# Shaping a minibinder against the methyltransferase RsmD

The target is bacterial 16S rRNA (guanine(966)-N(2))-methyltransferase RsmD: MRIIGGDAKGRRIHSPKRSKIRPTSDGIKESLFNILPEVSEKSFLDLFAGTGNVGIEALSRGASKVVFIEKNAVMANSIKRNLEEFGLSGKYEILTTEASKGIRQLQKRRERFDYLFADPPYEKGFIREIFQCIREGEMISSDGFVVIQHSIRENIEGTQTGTFVLTDQRKYGDTLLSFFNNTVKEKGTHI

The starting binder has 63 residues: QIPEGMPSLEQIERAFRFWLRRLYRRLEAARGDRRKRRKLRARIERTKGIRDRAIARWEAAAA

Structure prediction before any mutation:
Amino acid sequence: MRIIGGDAKGRRIHSPKRSKIRPTSDGIKESLFNILPEVSEKSFLDLFAGTGNVGIEALSRGASKVVFIEKNAVMANSIKRNLEEFGLSGKYEILTTEASKGIRQLQKRRERFDYLFADPPYEKGFIREIFQCIREGEMISSDGFVVIQHSIRENIEGTQTGTFVLTDQRKYGDTLLSFFNNTVKEKGTHI
Amino acid sequence: QIPEGMPSLEQIERAFRFWLRRLYRRLEAARGDRRKRRKLRARIERTKGIRDRAIARWEAAAA
């Protein structure tokens, strides 16, 4: 996997040997960042970070902050090593914990993000769990987005998403990228 | 009555207004590029389809 744009363009992202991680193709990653509004000076949450492919790309493209959540310590250490090699340190945090626990920790700290990306294990109910954790919308800025990479077999349109509205989907073989706008106003007022 | 756990109609309309306005601006900027305009028109129709289904679900739940 390679960084496609930004300050670390062309650098290779290394992953643990013999990992069974489903690689995000360079084409899907490029398409993601072409669809998203500008990420420069924006904050980004990489929720099931894996190799950190998406979160590292955001940092290279000038994101002001990226938080990576990855429960596997070997994978989390790999993210740290790549970031140190690229010289992107000081603009990131890595939480080695489960996604829901990491979200709750960030919510207790009143952390906010412009973008949330999640590539959870397919067809295991994680999409519903993610939206249950963030459904009130306060963690994502009012002009922010949630992007879920998921199986074409998952019925995303029927999922309860709170203040998040599905506004675009892009198909890549058996994989969809689903884009959700956040509609909450600051401070969570809804009347 | 707003369905529990679903966006309000106002939220739905606002989100799609943002995306559609952006897509129409890109379509206008792509004047002279038939291939890009065709892709953008397809995206606009897909976005409208998603909107119409979201509104229909909201109306069914509010009934």

The binder's two helices and leading loop lie across target strands that carry F145, V165 to R170, and N181. Target residues N34 to P37 form a helix end and loop beside them. Every structure and every statement about binding here comes from computational prediction, not measurement.

Each step makes a substitution in the parent sequence, the best design so far.

## The helices over the target's strands

What does R46D do in the binder's second helix?

Predicted binding is unchanged, and R46 stays. Arginine sits near the like charge of target R170, while aspartate finds no steady partner. Removing that apparent repulsion brings no evident benefit.

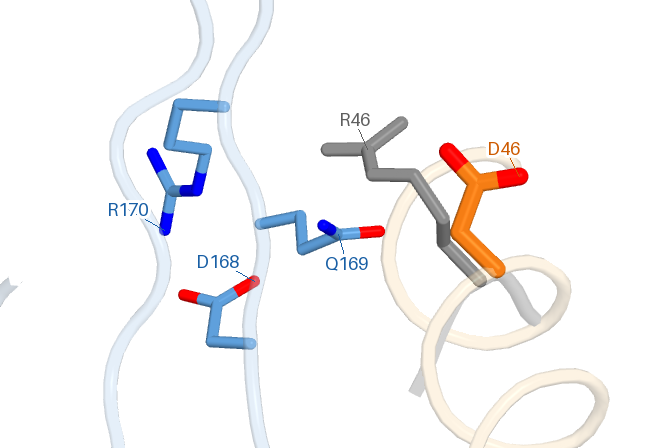
R46D is shown with the old side chain gray, the new one orange, and target D168, Q169 and R170 blue. The close-ups each come from a single predicted structure, whose polar contacts are dashed; some don't hold up in repeat predictions, and the text doesn't count them.

How does F18R fare in the first helix?

It is predicted to boost binding and joins the parent sequence. Phenylalanine rests against target F145, whereas arginine hydrogen-bonds to the backbone of target S142. Binder R22 loses its bond to the backbone of target I35. The gain suggests that a polar side chain suits this spot.

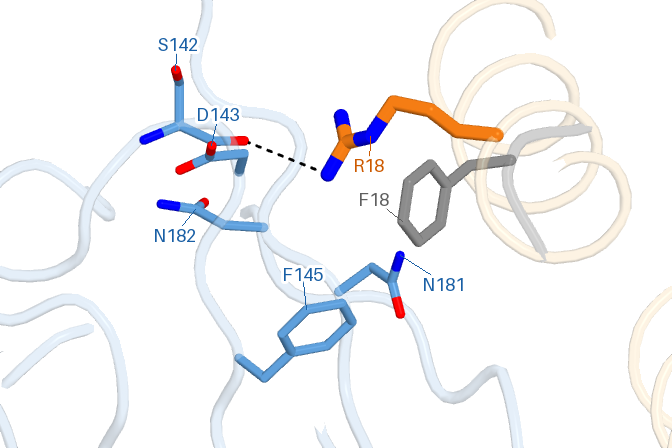
F18R is shown near target S142, D143 and F145.

What follows from W19V, one position along?

Predicted binding is about the same, so W19 remains. Tryptophan touches target I35, F145 and T167, while the smaller valine reaches only T167. Binder R22 and R26 also lose contacts. These losses leave the even result unexplained.

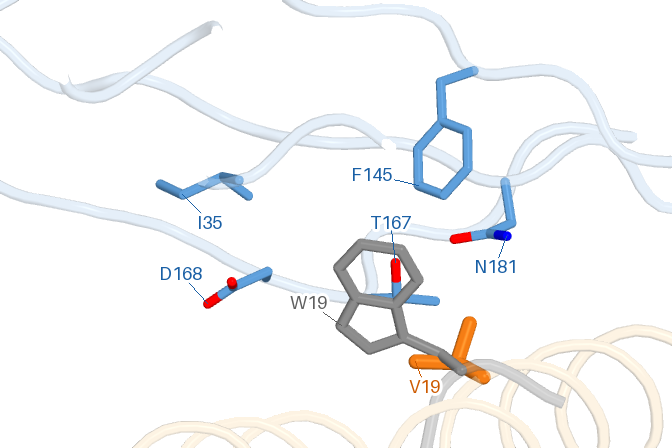
W19V is shown with target I35, F145 and T167.

Does R18K, exchanging positive side chains, matter?

By the model, binding is about as likely, and R18 stays. Lysine keeps the backbone bond to target S142 and adds a salt bridge to target D143. Binder R22 and R26 lose hydrogen bonds, which may offset that addition.

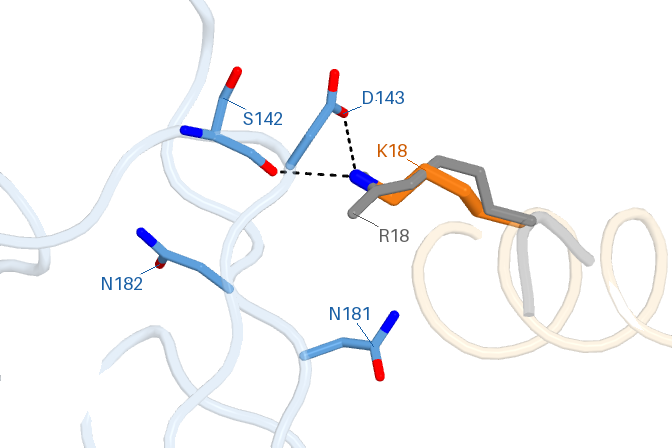
R18K is shown beside target S142 and D143.

What happens with F16E in the first helix?

It leaves predicted binding unchanged and is not kept. Phenylalanine lies against target V165 and T167, while glutamate holds no lasting contact. Elsewhere, binder M6 and R18 gain contacts as R43 and R46 lose some, perhaps balancing out.

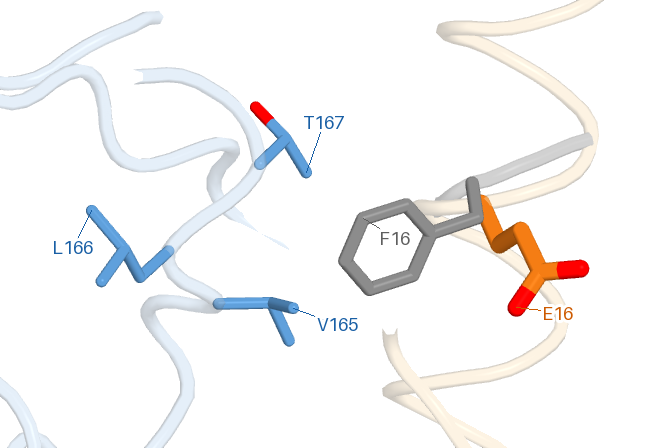
F16E is shown over target V165, L166 and T167.

And T47H in the second helix?

This variant is expected to be a weaker binder, so T47 stays. Histidine preserves threonine's hydrogen bond to the backbone of target T167 and also touches target D168. Although binder R18 gains a salt bridge, R22 and R26 lose their contacts with target N34, L36 and P37. The bulkier ring may shift how the binder sits.

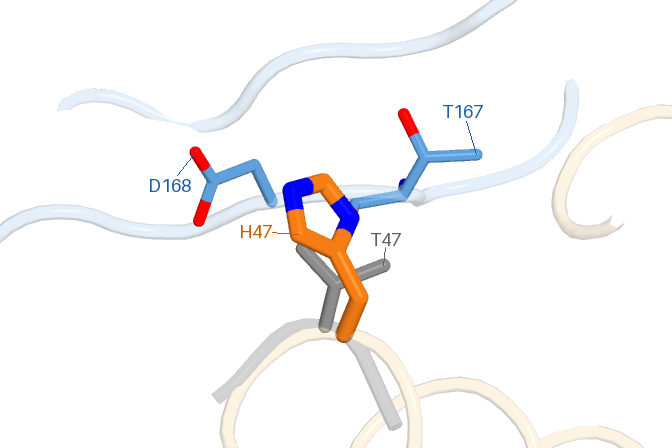
T47H is shown against target T167 and D168.

## The target's helix end and loop

What does the charge reversal R26E do?

Predicted binding holds level, and R26 is retained. This first-helix arginine hydrogen-bonds to the backbone of target N34, while glutamate has no stable contact. That bond appears dispensable.

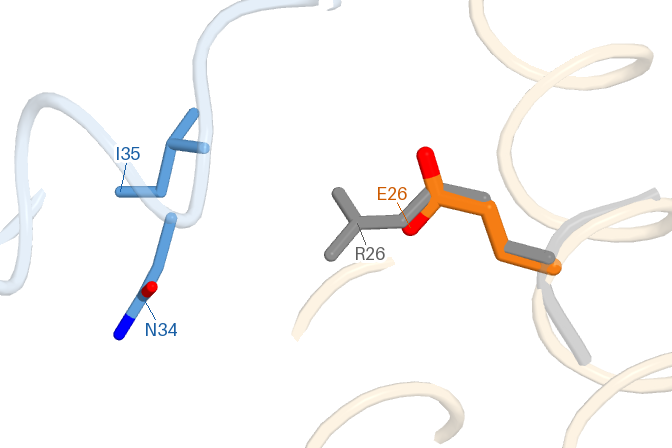
R26E is shown near target N34 and I35.

How about R22Y, a helical turn earlier?

Predicted binding is much stronger, and this becomes the parent sequence. Arginine bonds to the backbone of target L36 and leans on target P37. Tyrosine does both and also bonds to the backbone of target I35. Its rigid ring probably fits against the proline while holding the hydroxyl toward the backbone. Binder W19 and R43 gain contacts with target D168, while binder R46 loses its links to target D168 and Q169.

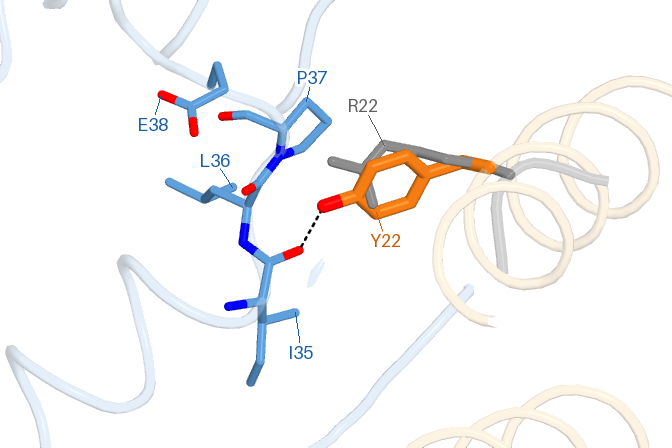
R22Y is shown with target I35, L36 and P37.

## The early turns of the binder's first helix

What comes of F16S?

Predicted binding is improved, and serine is carried forward. It gives up the ring's contact with target V165 and only grazes target T167. However, binder G5 gains a backbone bond to target T161, binder M6 meets target Q160, and binder R46 bonds to target Q169 again. A small, neutral residue may let the binder settle in a way that phenylalanine and glutamate do not, though glutamate was tried in an earlier parent sequence.

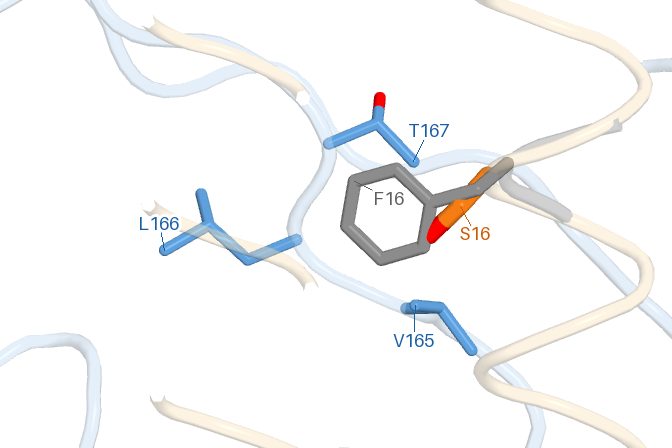
F16S is shown over target V165, L166 and T167.

Does R14Y make a difference?

The variant is expected to bind about equally well, so R14 stays. Both side chains lie against target T183. Tyrosine trades a bond to that residue's backbone for one to target D143, which also gains a salt bridge with binder R18. The exchange seems roughly even.

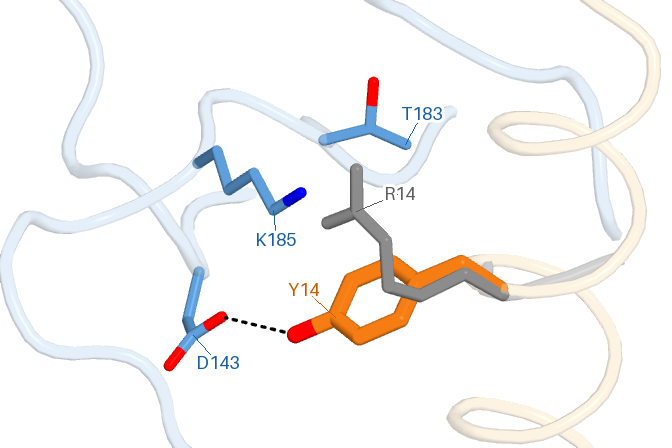
R14Y is shown among target D143, T183 and K185.

What is the effect of I12K?

It is predicted to diminish binding and is dropped. Lysine makes fuller contact with target V165, which isoleucine only brushes, and binder R43 and R46 gain polar contacts. Yet binder W19 loses touch with target I35 and D168, which may outweigh those gains.

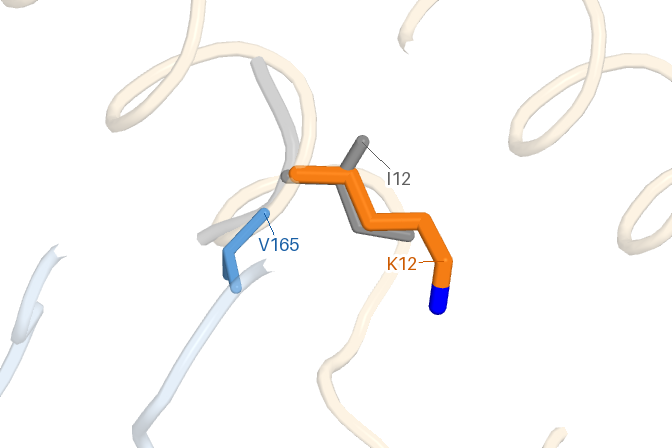
I12K is shown beside target V165.

## The middle of the binder's first helix

What does the smaller ring of Y22H do?

The design is less likely to bind, by the model, and Y22 remains. Histidine still rests on target P37 but lacks tyrosine's bonds to the backbone of target I35 and L36, probably because its reach is shorter. Binder W19 and R43 also lose contacts.

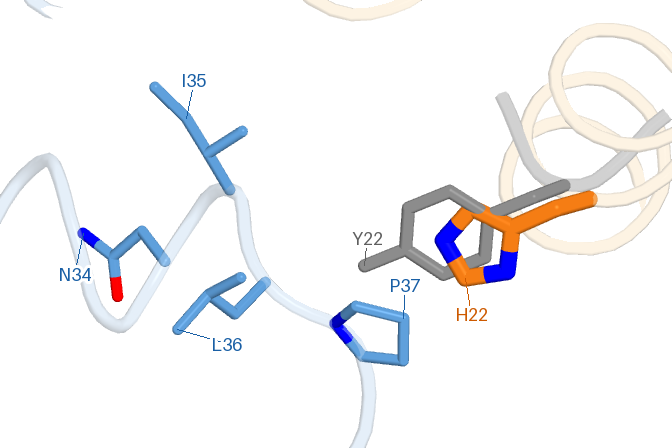
Y22H is shown with target I35, L36 and P37.

And Y22Q, which puts a flexible amide there?

Predicted binding is reduced, so tyrosine stays. Glutamine scarcely reaches target P37 and loses the backbone bonds, while binder W19 parts from target D168 and N181. Hydrogen-bonding ability alone seems insufficient without tyrosine's shape.

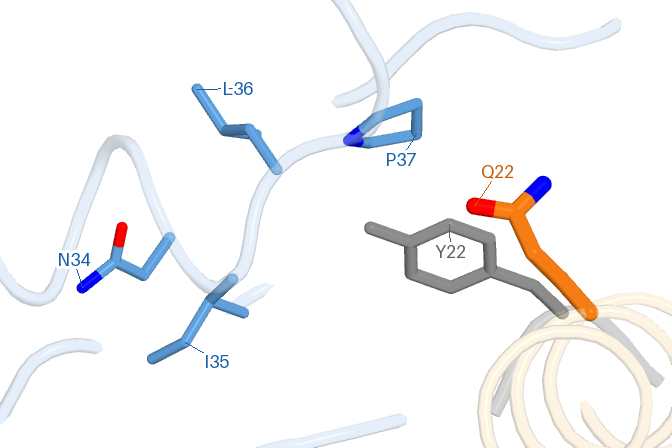
Y22Q is shown with target I35, L36 and P37.

How does W19R compare with the parent sequence?

Predicted binding is weaker, and W19 is kept. Tryptophan now touches target I35, P37, F145, T167, D168 and N181. Arginine stays against T167, forms a salt bridge with D168 and bonds to the I35 backbone, but binder Y22 loses its own backbone bonds. Since valine was tolerated before Y22 arrived, the cost may lie in disturbing that tyrosine more than in losing the large ring.

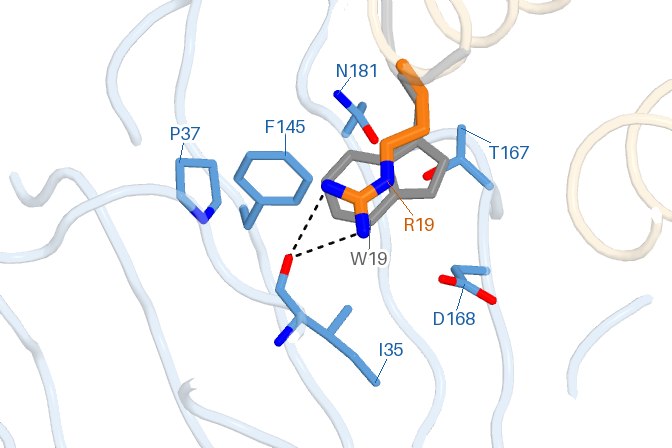
W19R is shown among target I35, P37, F145, T167 and D168.

What if R18Q removes the neighbouring charge?

Predicted binding is essentially unchanged, and R18 stays. Arginine here bonds to the backbone of target N182, while glutamine only skims target N181. With arginine, lysine and glutamine faring alike, polarity seems to matter more than charge or any particular bond.

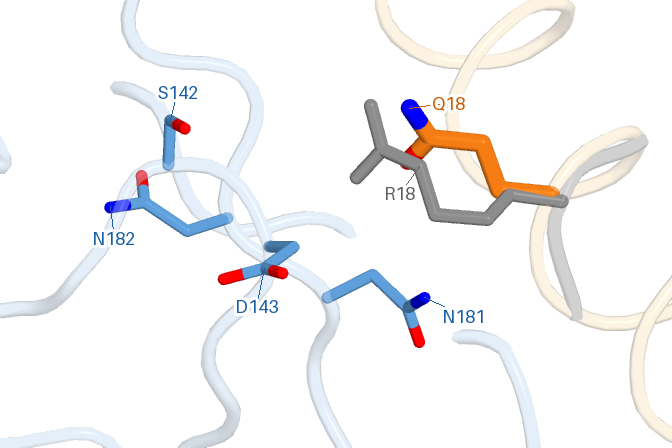
R18Q is shown near target S142, N181 and N182.

## The whole interface

The best design combines F18R+R22Y+F16S and is expected to be a much stronger binder than the start: QIPEGMPSLEQIERASRRWLRYLYRRLEAARGDRRKRRKLRARIERTKGIRDRAIARWEAAAA

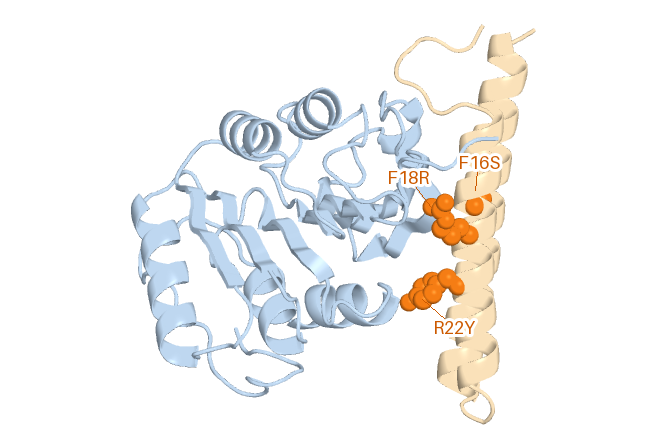
The final complex is shown with the target pale blue, the binder pale orange and the side chains of F18R+R22Y+F16S as orange spheres.

What does this target want from a binder?

Above all, the predictions favor tyrosine at binder position 22, meeting target P37 and the backbone of target I35 and L36. Beside it, binder W19 spans that region and the strands, although valine does as well in an earlier parent sequence. They also favor a small, neutral residue at 16 and a polar one at 18.

In the modelled complex, the binder's leading loop lies along target T159 to V165, binder R43 and I50 meet target D168, and binder R53 and R57 pair with target E157. These positions remain untested. Binder positions 14, 26 and 46 tolerate the substitutions tried.

The predictions argue against histidine or glutamine at 22, arginine at 19, lysine at 12 and histidine at 47. Each comes with lost contacts between the binder's first helix and target N34 to P37, and new salt bridges do not appear to make up for them.